The target is a bacterial HTH MarR-type domain-containing protein.

Target sequence: MESLHYLLMKAHTMLNRQIITRAQEVGLSPGQPKVLEYLLLHGENNQKAIADFCEIEPATVGNILLRMEQAGLITRSNREGNRRSLYVTLTPLGWEAALGIERIFQAQEQLASADMTGEEVEQLRVLLDKFCRSALREAGDQV

Starting nanobody, numbered sequentially rather than by an antibody scheme: DVQLVESGGGLVQPGGSLRLSCAASESLASLGNMAWYRQGPGEQRELVAVISRDGQTHYADSVKGRFTISRDNAKNMVYLLMSNLRPEDTAVYYCNRIRHGPWGQGTQVTVSS

The predicted pose of the binder on its target:
């Protein structure tokens, strides 16, 4: 059996490749699926909150959001009383894209776990969550 | 994680109505967008309806015009009002944030004559 670090890398790479391929088939470019996922999960927010969730540099998020706005997926506006931050909101087209990418995520996860029972999938989720919490403590990002 | 408990399912005739309830263990206002999913026999779980923190709603094409999602932040409840039910709406219904698992027990809806 391969090492834990190799298995984690391979699992991520294989799943991510399929997600990117399916996202491109519906007209989404890299980075856009993560932004859509955030907005679908948490609702509108400023660019900093989106960048933090997506684990993407703020300048890179700015470029992604600009392209999404040009494509009609989002709008950006100041909140009343908060002129320092732009808030990002899904358009109707953006909502459609976000729901589409959610279906892609679900479908690709189900395909990747096809040989696992539902109990095994849940156990994997719990163990990966524990792994991620330990990794955050070592990086000093304790919450 | 937040705990979400679904209820209100049952057996109903075609054309009937049901209201599903979802009780959240944490402040619903802080959870953000909420959704109802369903999974029919031998089918993949599908997203049925979404309600944003601000009250905007979105629906799967198969249920538009028949289902209404709503939220009551004071009671920490999300609801799905289902009208004009059809046999193809038979499924276990789940309430969740827009994430993959953990899933609650769900609540069974069966539409048959």
């Amino acid at each position: 059996m391969e090492s834990l670090h190799y298995l984690l890398m391979k699992a991520h790479t294989m799943l991510n490749r399929q997600i990117i391929t399916r996202a491109q088939e519906v007209g989404l470019s890299p980075g856009q699926p993560k932004v859509l996922e955030y907005l679908l999960l948490h609702g509108e927010n400023n660019q900093k909150a989106i960048a933090d969730f997506c684990e993407i540099e703020p300048a890179t998020v700015g470029n992604i959001l600009l392209r999404m706005e040009q494509a009609g997926l989002i709008t950006r506006s100041n909140r009343e009383g908060n002129r320092r931050s732009l808030y990002v909101t899904l358009t109707p087209l953006g909502w459609e894209a976000a729901l589409g990418i959610e279906r892609i995520f679900q479908a690709q996860e189900q395909l990747a776990s096809a040989d696992m029972t539902g109990e095994e999938v849940e156990q994997l989720r719990v163990l990966l969550d524990k792994f991620c919490r330990s990794a955050l403590r070592e990086a000093g990002d304790q919450v | 994680d937040v705990q979400l408990v679904e209820s209100g399912g049952g057996l109903v005739q075609p054309g009937g109505s049901l209201r599903l309830s979802c009780a959240a263990s944490e402040s619903l206002a802080s959870l953000g967008n909420m959704a109802w999913y369903r999974q029919g026999p031998g089918e993949q779980r599908e997203l049925v309806a979404v309600i944003s923190r601000d009250g905007q709603t979105h629906y799967a094409d198969s249920v538009k015009g028949r289902f209404t999602i709503s939220r009551d932040n004071a009671k920490n409840m999300v609801y799905l009002l289902m009208s004009n039910l059809r046999p193809e709406d038979t499924a276990v219904y789940y309430c969740n944030r827009i994430r993959h698992g953990p899933w609650g027990q769900g609540t069974q809806v069966t539409v048959s004559s």

Every structure and binding outcome described here is a computed prediction, and none is a measurement.

## Mutant 1: N33K, H100Y

N33K with H100Y gives a much poorer predicted binder than the starting design, which remains the current lead. In that design, Asn33 of CDR1 hydrogen-bonds to the backbone of target Leu40 and rests against Leu41. His100 of CDR3 hydrogen-bonds to target Glu102, touches Gln106 and uses its backbone to bond with Arg125. The mutant cannot be placed reliably, so its contacts are unknown. A long, charged lysine may be ill suited to asparagine's short-range backbone bond.

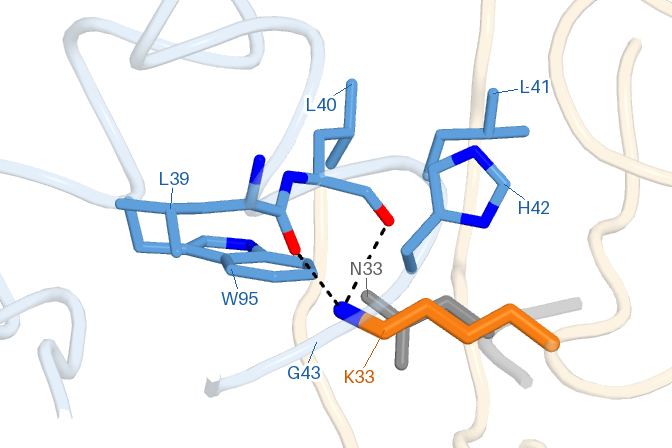
N33K near target Leu40 and Leu41, with the old side chain gray, the new one orange and target residues blue. These views use one predicted model apiece and draw its polar contacts as dashes; the text follows the consensus of the predictions, so the two can differ.

## Mutant 2: S52H, I98L

With S52H and I98L, the modelled interaction gets weaker, and neither is kept. The lead's Ser52, in CDR2, lies against Trp95 on a target helix, while Ile98 in CDR3 contacts target Leu40, Leu41 and Glu102. Histidine adds a ring, and leucine moves the branch point of a hydrophobic side chain. Either could disturb the fit, but no dependable pose emerges to distinguish them.

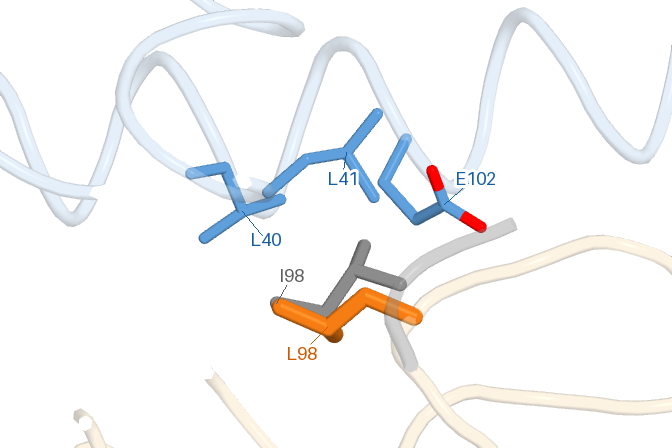
I98L beside target Leu40, Leu41 and Glu102.

## Mutant 3: V50F, I98H

The V50F, I98H mutant is predicted to bind more weakly and is set aside. Val50 of CDR2 gives the lead a compact hydrophobic contact with target Trp95. Phenylalanine can stack with tryptophan, but needs room to do so, and histidine presents a flat, polar ring to the target leucines. Shape mismatch is plausible, although the mutant's placement is uncertain.

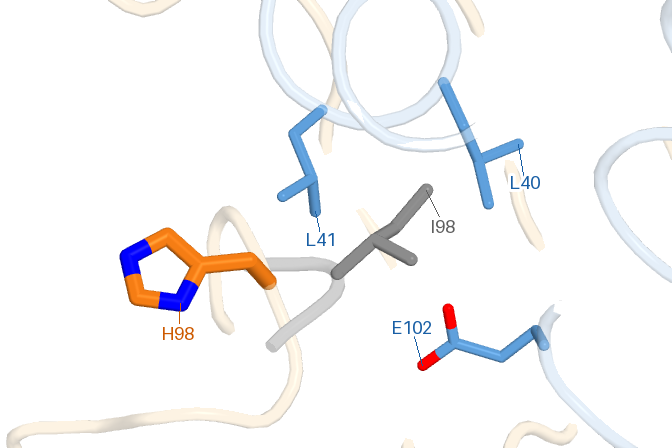
I98H with target Leu40, Leu41 and Glu102.

## Mutant 4: G32I, V50S, R53H

Combining G32I, V50S and R53H lowers predicted affinity, leaving the lead unchanged. The binder's Gly32 has no persistent target contact, and its Arg53 only grazes target His42. Val50 is the one with a firm contact, and serine would offer target Trp95 less nonpolar surface. Replacing glycine could also strain CDR1. Without a trustworthy pose, both explanations remain inferences.

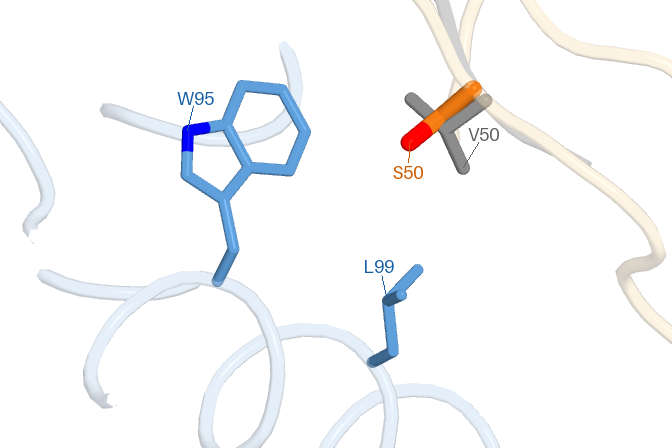
V50S near target Trp95 and Leu99.

## Mutant 5: S52G, P102K

S52G and P102K together make a poorer predicted binder and are dropped. Glycine removes the side chain that meets target Trp95. The binder's Pro102 just brushes target Glu122 and Arg125, so a lysine there could encounter either charge. Both mutations also free the backbone, which may raise the cost of ordering the loops. No clear binding arrangement is found.

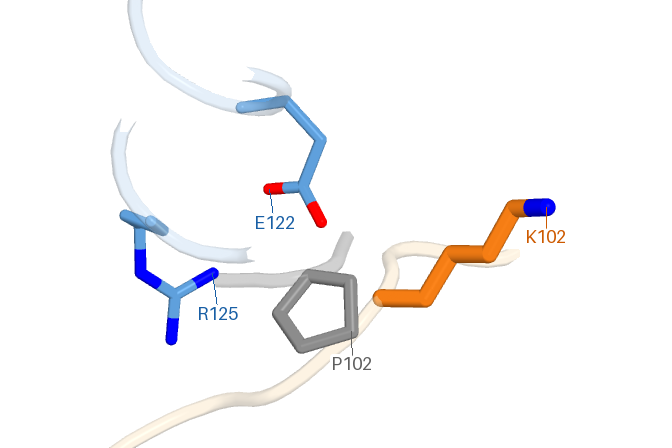
P102K beside target Glu122 and Arg125.

## Mutant 6: V50L, H58S, I98R

For V50L, H58S and I98R, predicted affinity is far lower, and the lead stands. Its His58, in CDR2, both hydrogen-bonds to target Trp95 and lies against it. Serine removes that ring while leucine reshapes the neighboring contact at position 50. Arginine meanwhile brings bulk and charge toward target Leu40 and Leu41. The pose is unresolved, and the loss may reflect disturbing both patches at once.

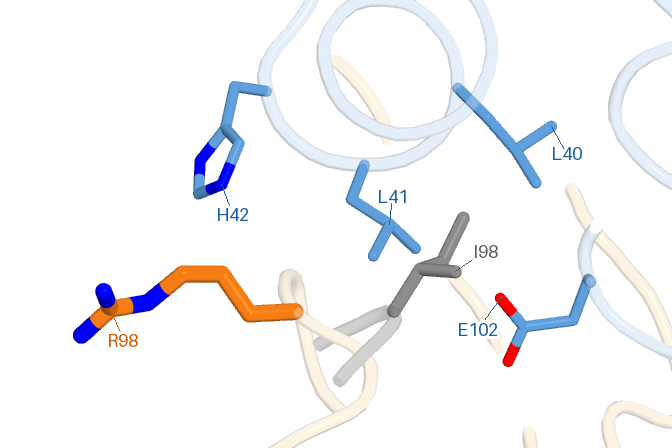
I98R among target Leu40, Leu41, His42 and Glu102.

## Mutant 7: V50M, S52Y

The modelled interaction weakens with V50M and S52Y, so both are discarded. Each enlarges a binder side chain that already reaches target Trp95. Methionine is flexible, but tyrosine requires much more space than serine. Crowding is a reasonable inference, though the mutant has no reliable pose to confirm it.

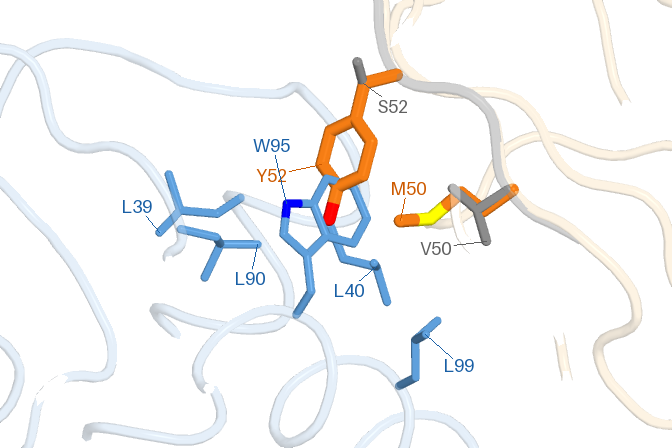
S52Y and V50M, laid onto the earlier design's pose, near target Leu40, Trp95 and Leu99.

## Mutant 8: G32K, S52Y, I98V

G32K, S52Y and I98V yield a nanobody predicted to bind more weakly than the lead, which is retained. Tyrosine again replaces the small serine beside target Trp95. Valine shortens the side chain facing target Leu40 and Leu41, and lysine adds charge at a position that made no lasting contact. The docking is uncertain, and the recurrence of Tyr52 makes it a suspect without isolating it.

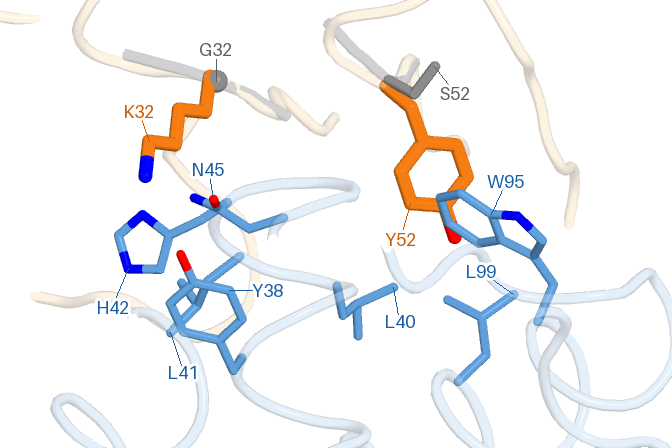
S52Y and G32K, laid onto the earlier design's pose, near target Leu40, Leu41, His42 and Trp95.

## Mutant 9: L31F, R99Q, H100Q

Predicted affinity falls with L31F, R99Q and H100Q, and none is carried forward. The lead's Leu31 makes no regular target contact, whereas its Arg99 leans on target Leu41 and its His100 bonds to target Glu102. Glutamine can still hydrogen-bond, but losing arginine's positive charge may be costly near this acidic surface. The mutant's own contacts cannot be established.

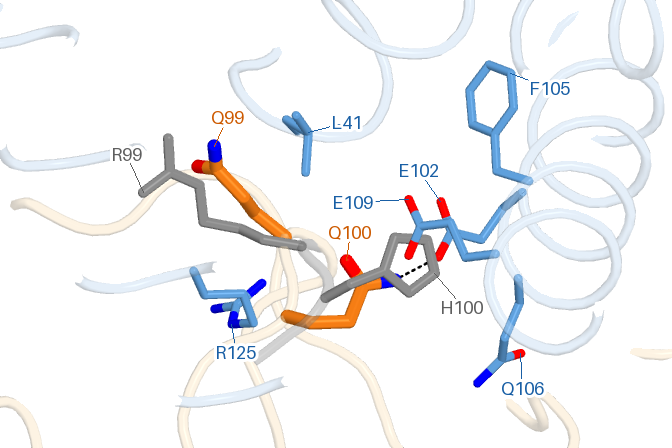
H100Q and R99Q near target Leu41, Glu102, Gln106 and Arg125.

## Mutant 10: R53I, H100W

The R53I, H100W mutant is a poorer predicted binder and does not replace the lead. Isoleucine removes a charge that was only marginally in touch with target His42. Tryptophan retains a ring NH, but may be too bulky to sit as histidine does beside target Glu102 and Gln106. No convincing pose is available to test this.

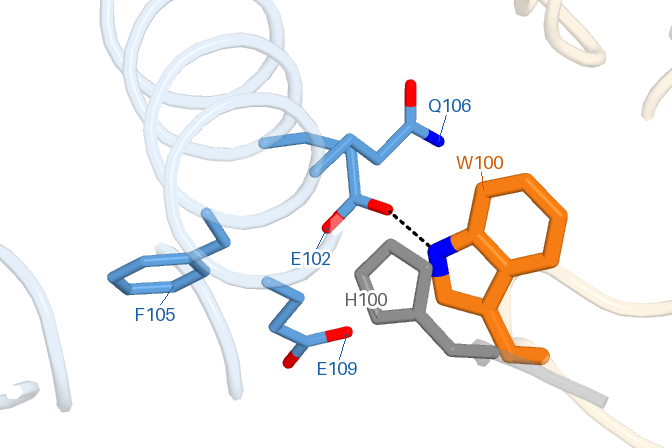
H100W near target Glu102, Phe105 and Gln106.

## Mutant 11: D54G, G101Y

With D54G and G101Y, the modelled interaction gets stronger, and this mutant becomes the current lead. In CDR3, Gly101 formed a backbone hydrogen bond to target Arg125, whereas Tyr101 lays its side chain against that residue. An aromatic ring suits arginine's flat, charged end and its aliphatic stem. In CDR2, Asp54 had no stable contact, and Gly54 only skims target Glu44, though removing a negative charge there may help.

Other contacts shift as well. The binder's Gln56 now touches and hydrogen-bonds to target Trp95, its His58 switches its hydrogen bond from Trp95 to Glu96, and its His100 lets go of Gln106 and Arg125. Neither mutation can be credited alone.

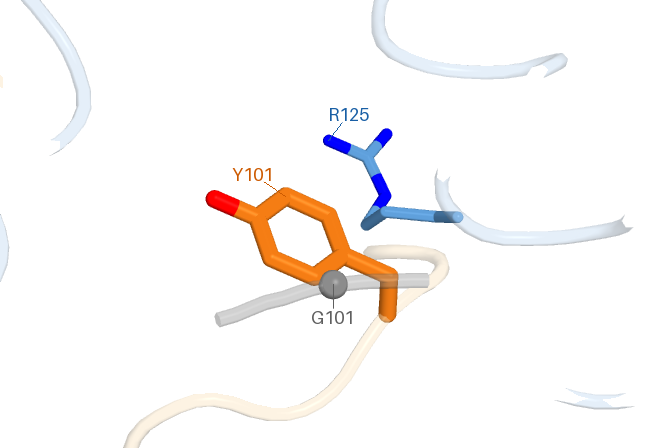
G101Y beside target Arg125.

## Mutant 12: S52T, I98Q

S52T plus I98Q is predicted to bind much more weakly than the new lead and is not kept. In that lead, Ser52 makes only glancing contact with target Trp95, and Ile98 still meets target Leu40, Leu41 and Glu102. Threonine adds a branching methyl group, while glutamine exchanges a hydrocarbon for an amide. The mutant finds no well-defined pose, leaving the cause open.

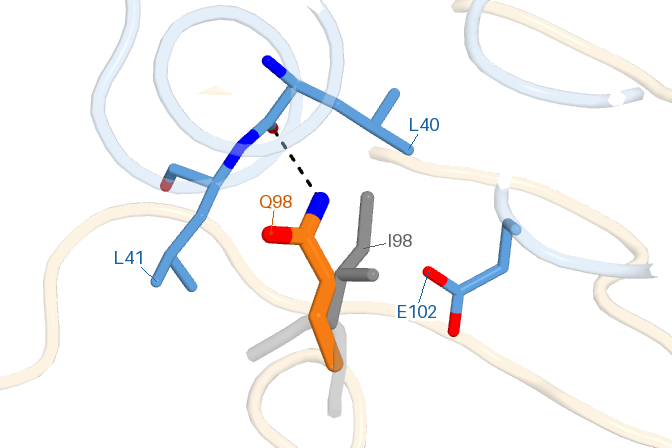
I98Q near target Leu40, Leu41 and Glu102.

## Mutant 13: Q56S, T57G, I98Q

Q56S, T57G and I98Q produce a better predicted binder, which takes over as the current lead. Gln98 keeps isoleucine's contact with target Leu41, leaves Leu40 and Glu102, and reaches His42, touching it and forming a hydrogen bond. Glutamine seems suited to this boundary between nonpolar and polar surface. Ser56 gives up Gln56's hydrogen bonds to target Trp95 and the Leu90 backbone, and position 57 stays out of contact.

The binder's Val50 now meets target Leu40 and its Leu47 meets Glu102, while its Arg45 backbone bonds to Gln106. Its His58 loses target Glu96 and Leu99. Gln98 is evidently acceptable in this setting, which casts suspicion on S52T in the previous mutant.

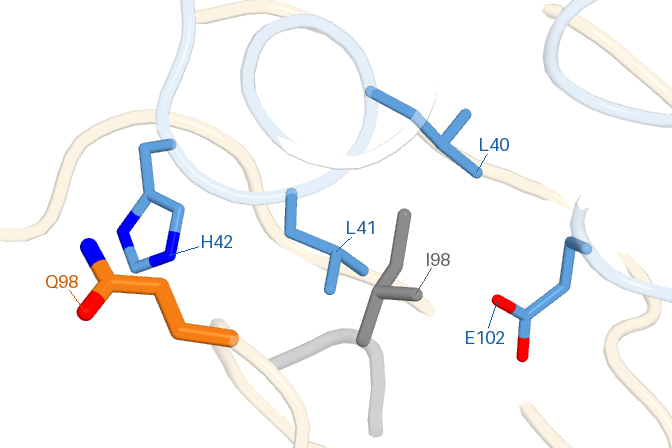
I98Q with target Leu40, Leu41, His42 and Glu102.

## Mutant 14: S52T, H100K

Adding S52T and H100K makes the modelled interaction far weaker, so the lead is unchanged. Thr52 contacts target Trp95 as serine did, and Lys100 gains a backbone bond to target Arg125 where His100 had become disengaged. New contacts also join binder Tyr37, Gln44 and Arg45 to target Glu102, Ala107 and Gln106, respectively. However, the binder's Gln98 loses target His42 and its Arg99 loses Leu41. Those losses may outweigh the gains, perhaps because threonine nudges the binder out of position.

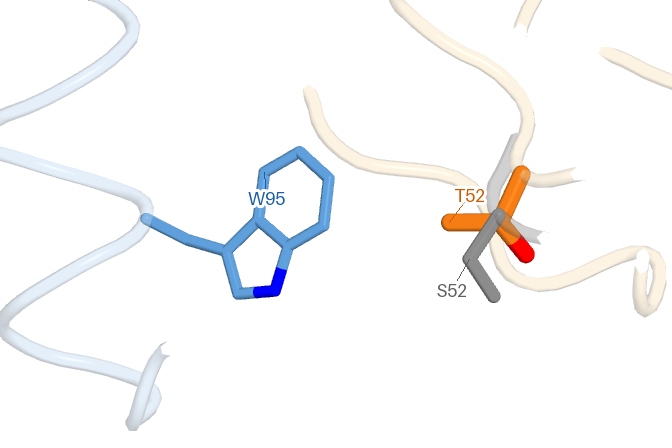
S52T beside target Trp95.

## Mutant 15: R97W, H100K

Predicted affinity is higher with R97W and H100K, and this mutant is adopted as the current lead. Neither CDR3 position holds a consistent target contact before or after, and the binder's Leu47 loses its contact with target Leu99. The contacts therefore do not explain the gain, although an effect on loop shape is possible. Because H100K is tolerated here, S52T becomes the likelier liability in the preceding mutant.

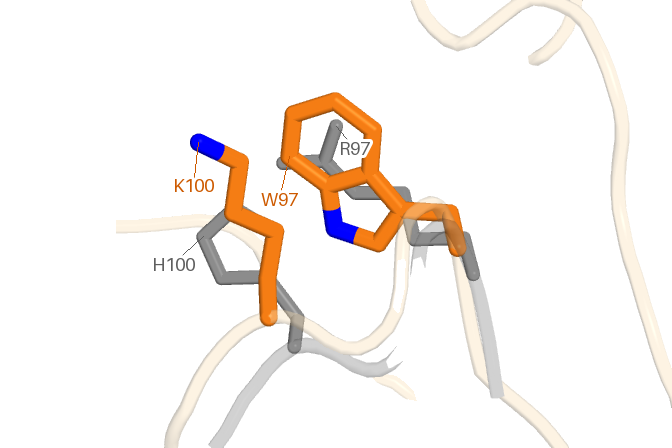
R97W and H100K, with no target residue close enough to be drawn.

## Mutant 16: N33K, Y59F

N33K with Y59F gives a much poorer predicted binder and is rejected. The lead's Asn33 hydrogen-bonds to the backbone of target Leu39 and Leu40, while its Tyr59 in CDR2 scarcely reaches target Leu99. The mutant cannot be positioned with confidence. Both mutants containing Lys33 show large losses, suggesting that the short amide matters, though lysine is never tested alone.

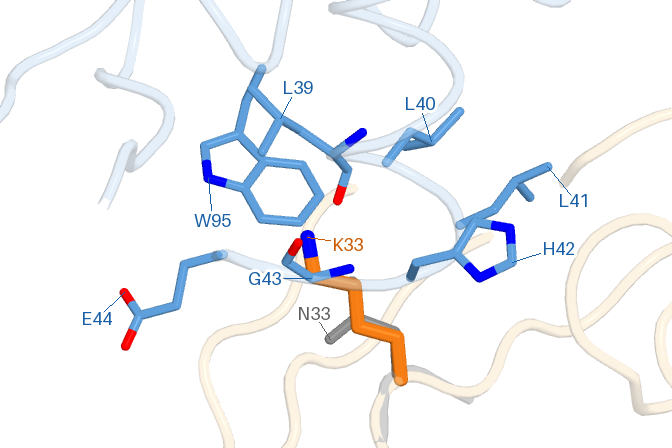
N33K, laid onto the earlier design's pose, near target Leu39, Leu40 and Leu41.

## Mutant 17: S52Y, Y101I

The S52Y, Y101I mutant is predicted to bind far more weakly, and neither mutation is retained. Tyrosine may again crowd target Trp95, while isoleucine removes the aromatic face presented to target Arg125. With no credible pose, their contributions cannot be separated.

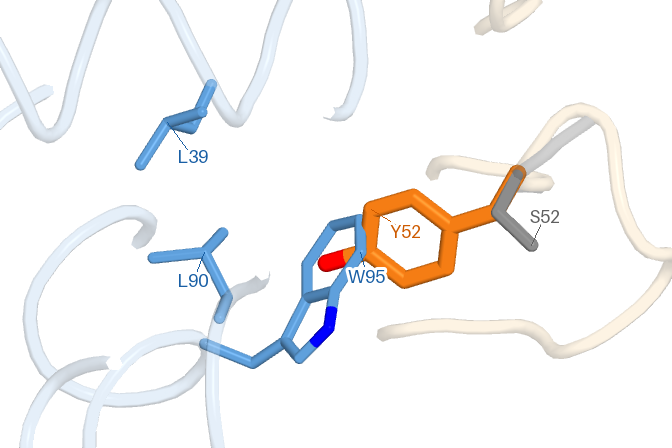
S52Y, laid onto the earlier design's pose, near target Leu39, Leu90 and Trp95.

## The final design

Mutant 15 is the best design overall, carrying D54G, Q56S, T57G, R97W, I98Q, H100K and G101Y. Its predicted affinity is much higher than that of the starting nanobody, and its interface is modelled with confidence.

Final sequence: DVQLVESGGGLVQPGGSLRLSCAASESLASLGNMAWYRQGPGEQRELVAVISRGGSGHYADSVKGRFTISRDNAKNMVYLLMSNLRPEDTAVYYCNWQRKYPWGQGTQVTVSS

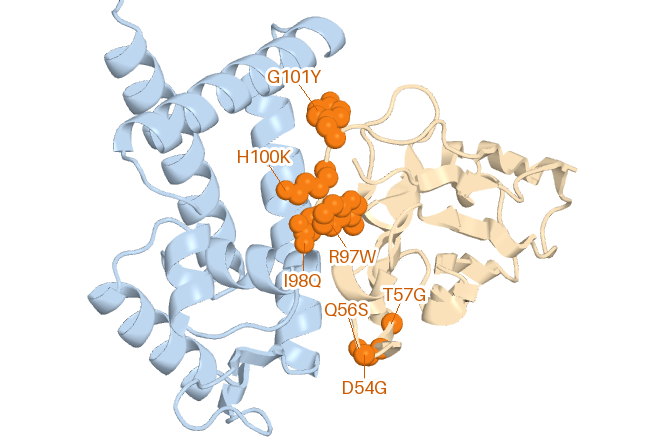
The final complex, with the target pale blue, the binder pale orange and side chains that differ from the start shown as orange spheres.

## What the target asks of a binder

Along target Leu39 to His42, the predictions favor short or medium-length amides: binder Asn33 for the exposed backbone and Gln98 for His42. Binder Arg99 adds contact with target Leu41 and salt bridges to Glu37 and Glu102. Around target Trp95, they favor compact Val50 and small Ser52, together with the ring of His58. At target Arg125, they favor an aromatic partner such as Tyr101.

The framework also contributes. Binder Leu47 supplies nonpolar contact with target Leu40 and Glu102, Gln44 meets Gln110, and the Arg45 backbone bonds to Gln106. Binder Lys64 forms a salt bridge with target Glu96, although Asp61 brings a like charge close to the same residue.

The predictions discourage lysine at binder position 33 and the replacements tried at 50 and 52, even the modest step from serine to threonine. Since every mutant combines mutations, these preferences are inferred from recurring patterns. They favor preserving the fit around target Trp95 and Leu39 to His42 over simply adding bulk or new contacts.